Interviewer: The target is a DUF721 domain-containing protein from Spirochaetales, possibly one domain of it: MVLRRLKIDPHDPKNSLGFAWQEIVTERLYPHVKIVDIKMHTLVLRADHPSWAQITMMQQKRIIGELQRRYPSLEITTIQVIT

The starting antibody Fv, numbered sequentially along each chain, is: VH: EVQLVQSGGDLVQPGGSLRLSCAVSGFAPSFYVITWVRQAPGRGLEWVSLIVGSIVPFYADSVKGRFTISRDNSKNTLYLQMNSLRVEDTAVYYCARVDIVPGYGVYLGYWGQGTLVTVSS VL: DIQMTQSPSALSASVGDRVTITCQASQDIDDDVNWYQQKPGKAPKLLIYDASTLHTGVPSRFSGGGSGTDFTFTISSLQPEDIATYYCHQLYDIDQTFGQGTKVELK

Computed backbone of the complex, before any changes:
């Protein structure tokens, strides 16, 4: 239970990721895509519309690259987007 | 078979308007990203606009506010409405399908044949 | 915007020659580079995506490589039908960009 709104441990990388999410996904994508979970090297995101899920997947390597650069200890290698 | 068939190119004066068409077949355009790319005579390729599904458009800064991308679901056709045309908008305009492969990347796998827009006084 | 700097802008080679074209991205884009061939009066045609993966039906004399910022495209043995302009391309960002192109001509 390491979602940003819980903020139980500010040194947990998952809490830090929650604060940085807007910088990672850009201003236009941020209102439409939320972090849901991290499972087995997969970042699970929820998009509020199928079109926003497609936009997220178009940027998949950019998002993964930023995650690996900023949060190497999370070892994220894939993205899954649910609606 | 996937096809993108373009029309609507013409000679127009600066400040004029023109609508380009991209009729698609062999896929449902609502499931794919469609992009417009242009090429001025003797020059390289330049991205213009894309639309995701039927509702989310993106534009290059050079055309923002002047061009509008849209589609007609009943005709499987995408449109690029070009207003306030300038001489520097003179180019062959291509539509292309963006293919997204999870884990592999994003590329322009299918292209229309191109249509020439000339903006000249 | 991510700039794609392609080199050379033109080259001449003989049939059978090895041809190498380079492309440098202004930032790390992993292996998210595509290569297109364009013949005069025709639309571009995808040859390679993801830096090194040949698109279906593309002859094996074409190859690509690199990651991060430095990418290469190679024709191992130039054929007359390979006379064209070649472009690198990124869609790592939505504001996608192309290299300026490399015109390949027969010597």
């Amino acid at each position: 239970m390491v979602l940003r709104r819980l903020k139980i441990d500010p040194h947990d990388p998952k809490n830090s990721l929650g604060f940085a999410w807007q910088e990672i996904v850009t201003e236009r994508l941020y209102p439409h895509v939320k972090i849901v979970d991290i499972k087995m090297h997969t970042l699970v995101l929820r998009a509020d519309h199928p079109s926003w899920a497609q936009i997220t997947m178009m940027q998949q390597k950019r998002i993964i690259g930023e995650l690996q650069r900023r949060y190497p200890s999370l070892e994220i290698t894939t993205i899954q987007v649910i609606t | 078979e996937v096809q993108l068939v373009q029309s609507g190119g013409d000679l127009v004066q600066p400040g004029g308007s023109l609508r380009l068409s991209c009729a698609v077949s062999g896929f449902a355009p609502s499931f794919y990203v469609i992009t417009w790319v242009r090429q001025a005579p003797g020059r390289g390729l330049e991205w213009v606009s894309l639309i995701v599904g039927s509702i989310v458009p993106f534009y290059a800064d050079s055309v923002k506010g002047r061009f509008t991308i849209s589609r007609d679901n009943s005709k499987n056709t995408l449109y690029l409405q070009m207003n306030s045309l300038r001489v520097e908008d003179t180019a062959v305009y291509y539509c292309a399908r963006v293919d997204i492969v999870p884990g592999y990347g994003v590329y322009l796998g299918y292209w229309g044949q191109g249509t020439l827009v000339t903006v000249s006084s | 915007d991510i700039q794609m700097t392609q080199s050379p802008s033109a080259l001449s080679a003989s049939v059978g020659d090895r041809v190498t074209i380079t492309c440098q991205a202004s930032q790390d884009i992993d292996d998210d580079v595509n290569w297109y061939q364009q013949k005069p009066g025709k639309a571009p045609k995808l040859l390679i995506y993801d830096a090194s993966t040949l698109h279906t039906g593309v002859p094996s004399r074409f190859s690509g490589g690199g990651s991060g910022t430095d990418f290469t495209f190679t024709i191992s043995s130039l054929q007359p039908e390979d006379i064209a302009t070649y472009y690198c391309h990124q869609l790592y960002d939505i504001d996608q960009t192309f290299g300026q192109g490399t015109k390949v001509e027969l010597k």

Designer: All structures and binding effects here are computational predictions, with no experimental measurements behind them.

Interviewer: Tell me if heavy Y104→K/light L91→F compromises binding.

Designer: It doesn't; it is predicted to strengthen it, and this mutant becomes the working design. Heavy 104 keeps its backbone hydrogen bond to target K61. Light L91 only grazed target M58, whereas phenylalanine packs against it, as light I94 now does too. An aromatic ring suits methionine, though either mutation could be responsible.

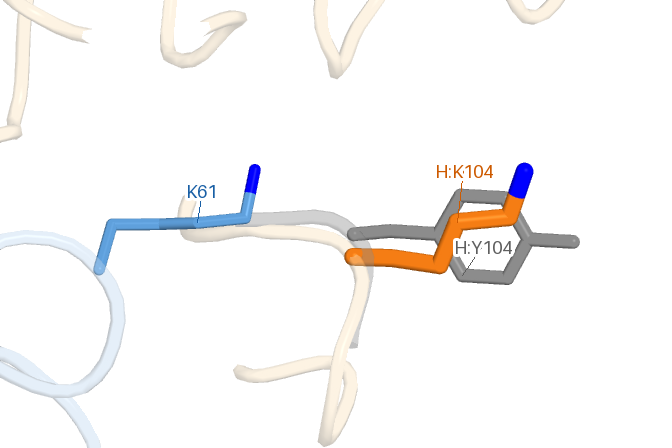
Heavy Y104→K beside target K61, with the old side chain gray, the new one orange and target residues blue. Only one of the repeated predictions is pictured each time, with dashes for its possible hydrogen bonds; the discussion ignores those that don't recur across predictions.

Interviewer: Would heavy I100→L/K104→R make the binder better?

Designer: Probably not; it looks worse. Leucine still rests on target M57 and M58, but arginine loses the backbone bond to target K61. Heavy V101's bond to target Q60 and light I94's contact with M58 also disappear. Even conservative changes may unsettle CDR-H3.

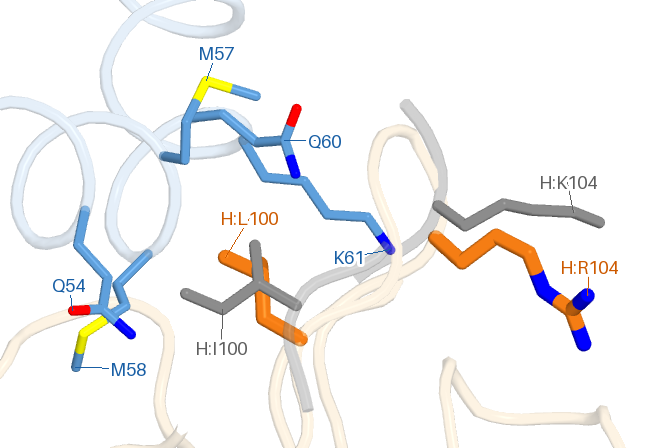
Heavy I100→L/K104→R near target M57, M58, Q60 and K61.

Interviewer: Is heavy I100→V/V106→Y likely to strengthen binding?

Designer: No, it probably weakens it greatly. Both original CDR-H3 residues pack against target M58, and I100 also against M57. Tyrosine might crowd that patch, but the mutant has no reliable modelled placement, so contacts cannot tell us.

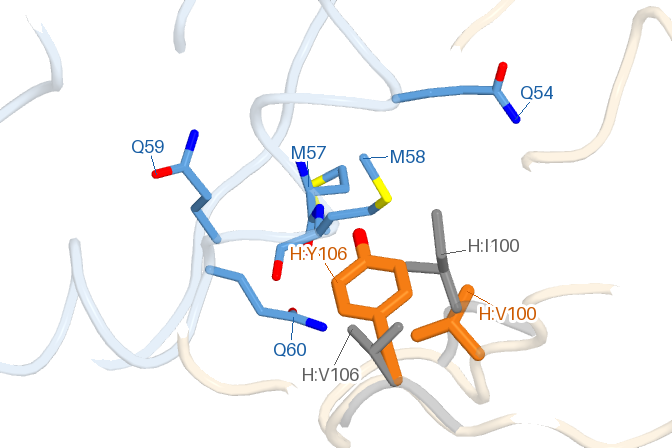
Heavy I100→V/V106→Y laid onto the earlier design's pose, near target M57 and M58.

Interviewer: What does light D31→S/D32→N do to the strength of the complex?

Designer: It is predicted to weaken it. In CDR-L1, serine gains a hydrogen bond to target K61, which D31 only brushed, but asparagine gives up D32's packing there. Removing negative charge beside a lysine may cost more than the new bond repays.

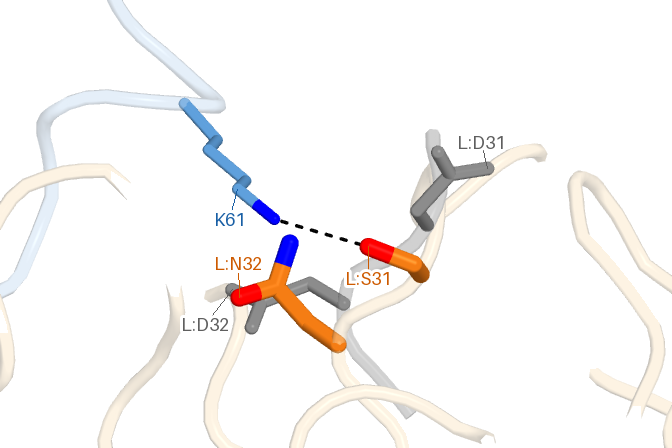
Light D31→S/D32→N beside target K61.

Interviewer: Is heavy V56→L/I100→A a help, a hindrance, or neither for binding?

Designer: A large hindrance, by the prediction. Alanine loses the packing on target M57 and M58, presumably being too short. Leucine, in CDR-H2, keeps target W52 but trades I55 for S51. Despite new contacts elsewhere, backbone bonds to target R28, Q54 and Q60 vanish.

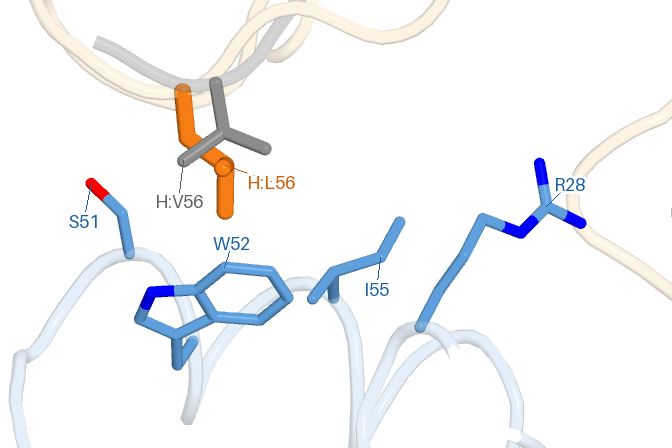
Heavy V56→L near target S51, W52 and I55.

Interviewer: Will heavy G53→V/light D31→Q/light I94→Q let the binder engage the target more strongly?

Designer: No, far less strongly in the model, which finds no dependable pose. Heavy G53 sat at the edge of target S51 and Q54, light D31 skimmed K61, and light I94 packed against M58 and Q59. Replacing glycine could strain a loop, and glutamine is less hydrophobic than isoleucine, but the cause stays unresolved.

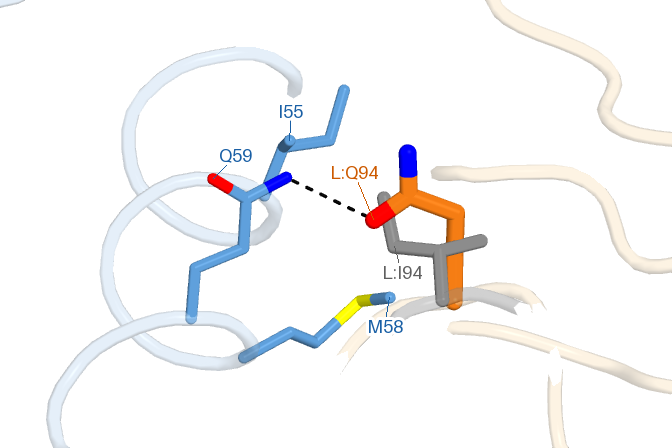
Light I94→Q near target I55, M58 and Q59.

Interviewer: Tell me if heavy V52→D/G103→Y compromises binding.

Designer: Yes, predicted binding suffers. Valine packed against target S51, Q54 and I55; aspartate hydrogen-bonds to S51 but leaves the others. Tyrosine retains the backbone bond to target Q60 and reaches T78. Putting a charge on a partly hydrophobic surface is a plausible cost.

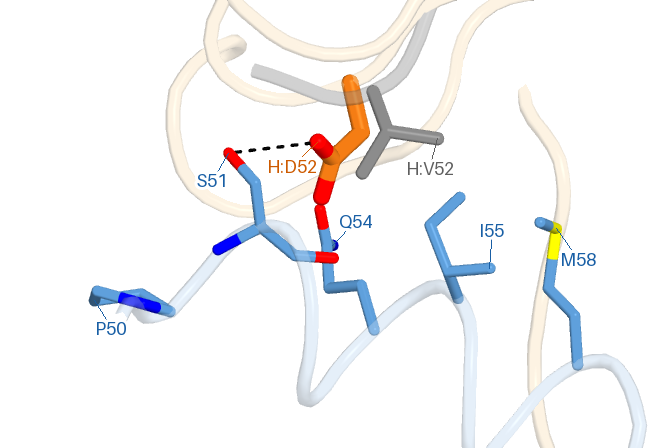
Heavy V52→D near target S51, Q54 and I55.

Interviewer: Would heavy F58→Y/light D30→M make the binder better?

Designer: Probably, yes, and both mutations enter the working design. Tyrosine preserves the ring's packing on target R28 and I55. Methionine replaces a salt bridge to target K61 with packing, perhaps along the lysine's hydrocarbon stem. Light I94 loses target M58, so the contacts don't fully explain the gain.

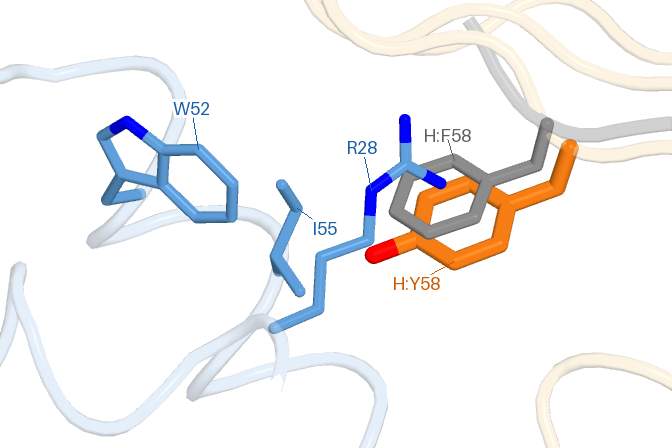
Heavy F58→Y near target R28, W52 and I55.

Interviewer: Is heavy V56→I/light D31→S likely to strengthen binding?

Designer: No, it is probably neutral, so neither is kept. Isoleucine holds target W52 and I55 and adds S51. Light D31, by now salt-bridged to target K61, gives way to a serine hydrogen bond. The effects may cancel, or both may be small.

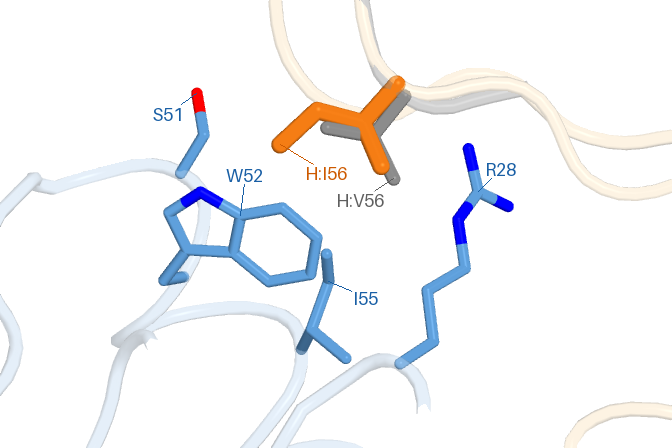
Heavy V56→I near target S51, W52 and I55.

Interviewer: What does heavy P57→Y/light D32→Y do to the strength of the complex?

Designer: It weakens it in the prediction. Heavy 57 keeps its backbone bond to target R28. Light Y32 goes beyond aspartate's packing on target K61, adding R62 and bonds to the backbone of M58, K61 and R62. But heavy K104 and light Y92 lose K61, and heavy P102 loses target M57. The ring may win its contacts by displacing neighbours.

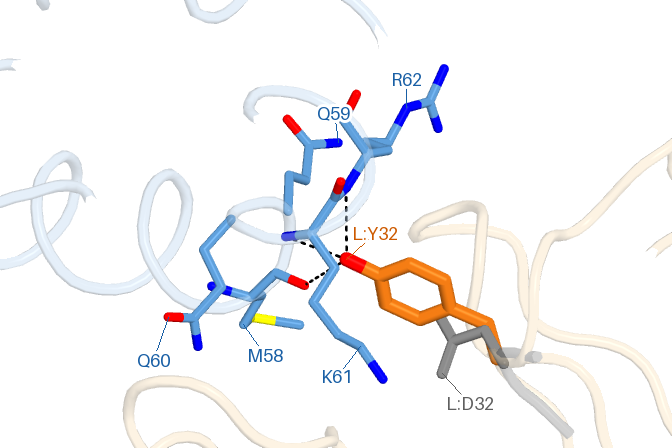
Light D32→Y near target M58, K61 and R62, with the old binder laid onto the new pose.

Interviewer: What is your verdict on heavy V56→I/P57→T/V106→T for binding?

Designer: A predicted help, and this becomes the working design. Isoleucine again adds target S51, and T57 maintains the backbone bond to R28. T106, shaped like valine but bearing a hydroxyl, still packs on target M58 and also bonds to its backbone. Light M30 spreads onto target I64 and G65, and light I94 regains M58, though heavy K104's bond to K61 goes. No single mutation can take the credit.

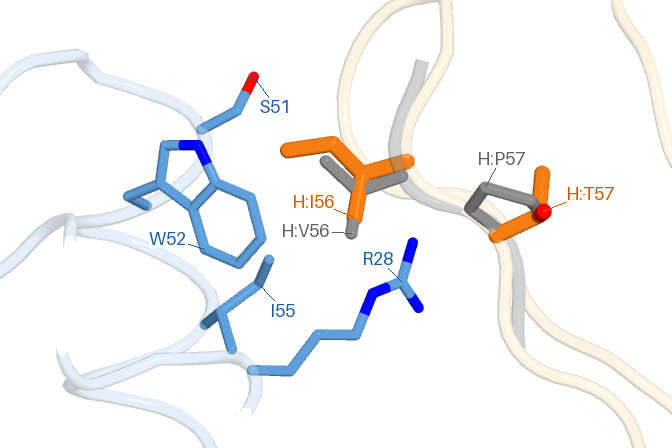
Heavy V56→I/P57→T near target R28, S51, W52 and I55.

Interviewer: Will heavy Y58→W/light D50→T let the binder engage the target more strongly?

Designer: No, the model expects about the same strength, so we keep neither. Tyrosine now rests only on target R28, while tryptophan also reaches I55. Threonine surrenders the CDR-L2 salt bridge to target K61, but heavy K104 recovers its bond there. These may offset each other.

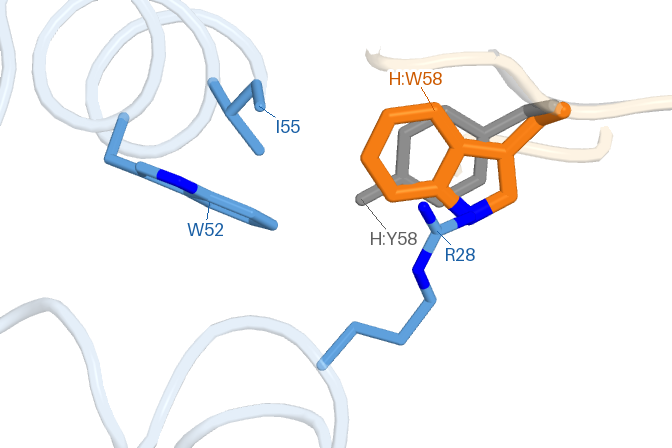
Heavy Y58→W near target R28, W52 and I55.

Interviewer: Tell me if heavy I34→M/heavy Y107→F/light V33→L compromises binding.

Designer: No, predicted binding is intact, and the working design stands. These conservative swaps involve loop positions with no lasting hold on the target before or after.

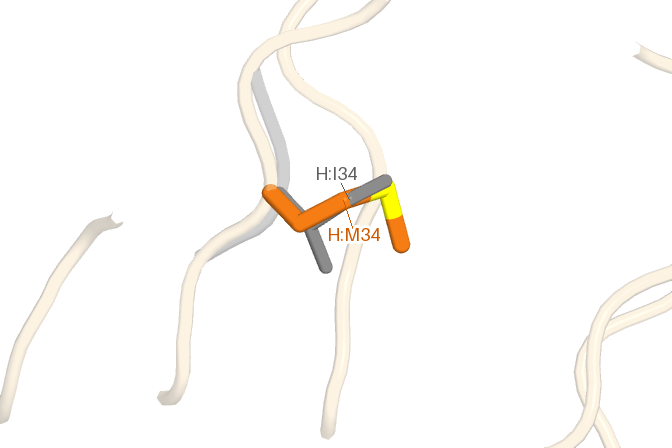
Heavy I34→M, with no target residue close enough to draw.

Interviewer: Would heavy S54→E/light Q96→N make the binder better?

Designer: Probably not; it looks unchanged and isn't adopted. Neither position touches the target consistently, so the added charge has no evident partner. Heavy I100 picks up target Q54 without apparent benefit.

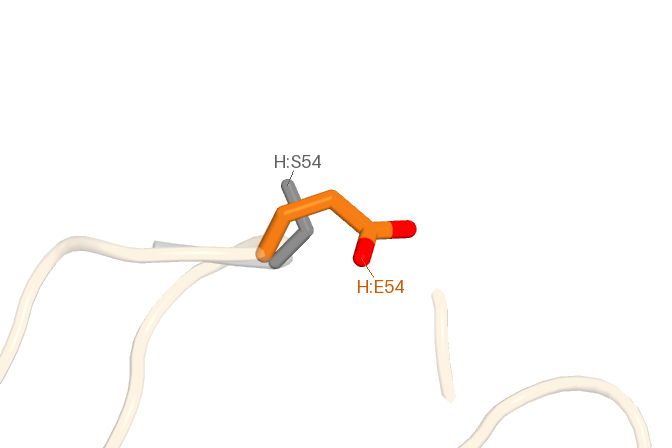
Heavy S54→E, with no target residue near enough to show.

Interviewer: Is heavy L50→W/heavy I100→N/light D50→S likely to strengthen binding?

Designer: No, it probably weakens it. Tryptophan packs on target I55 and M58, where leucine only skirted M58. But asparagine exchanges packing on target M57 and M58 for a bond to M57's backbone, and serine drops the K61 salt bridge. Light D93 also loses its bridge to target R62, and light M30 leaves I64 and G65. New polar bonds seem a poor substitute.

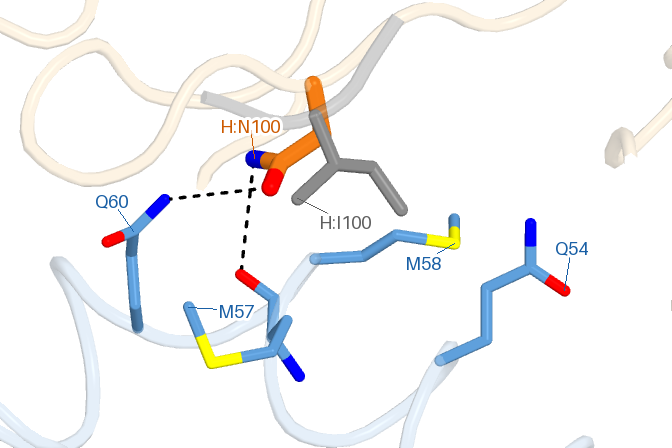
Heavy I100→N near target Q54, M57, M58 and Q60.

Interviewer: Which design comes out best, and what does this target want?

Designer: The best carries heavy V56→I/P57→T/F58→Y/Y104→K/V106→T and light D30→M/L91→F. It is predicted to bind far better than the start, with a confidently modelled interface: VH: EVQLVQSGGDLVQPGGSLRLSCAVSGFAPSFYVITWVRQAPGRGLEWVSLIVGSIITYYADSVKGRFTISRDNSKNTLYLQMNSLRVEDTAVYYCARVDIVPGKGTYLGYWGQGTLVTVSS VL: DIQMTQSPSALSASVGDRVTITCQASQDIMDDVNWYQQKPGKAPKLLIYDASTLHTGVPSRFSGGGSGTDFTFTISSLQPEDIATYYCHQFYDIDQTFGQGTKVELK

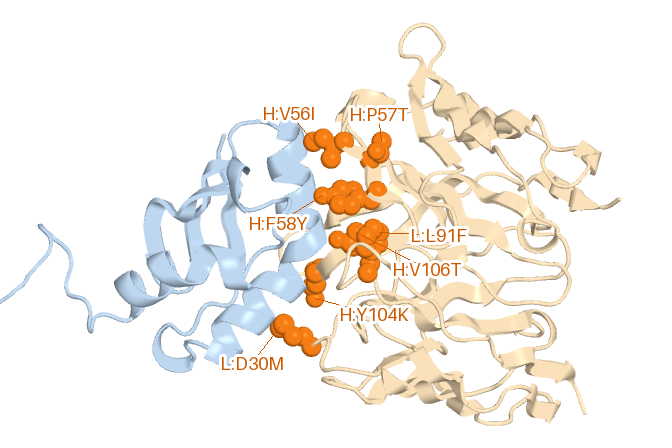
The final complex, with the target pale blue, the binder pale orange and side chains that differ from the start as orange spheres.

Designer: The predictions favor hydrophobic cover for the target's helical M57 and M58. Heavy I100 spans both, while heavy V33 and T106 and light F91 and I94 surround M58. Every mutant replacing I100 fares worse, though each carries other mutations.

They also favor branched nonpolar side chains at heavy 52 and 56 against target S51, W52 and I55, and an aromatic at heavy 58 against R28. Backbone bonds run from heavy 31 to target Q54, from 57 to R28, and from 101 and 103 to Q60.

Target K61 and R62 suit a mixture of charge and packing: aspartates at light 31, 32, 50 and 93, with light M30 and Y92 alongside. Some of those charges appear negotiable. The modelled results argue against shrinking heavy 100, making it or heavy 52 polar, replacing light D32, or adding bulk that disrupts neighbouring contacts.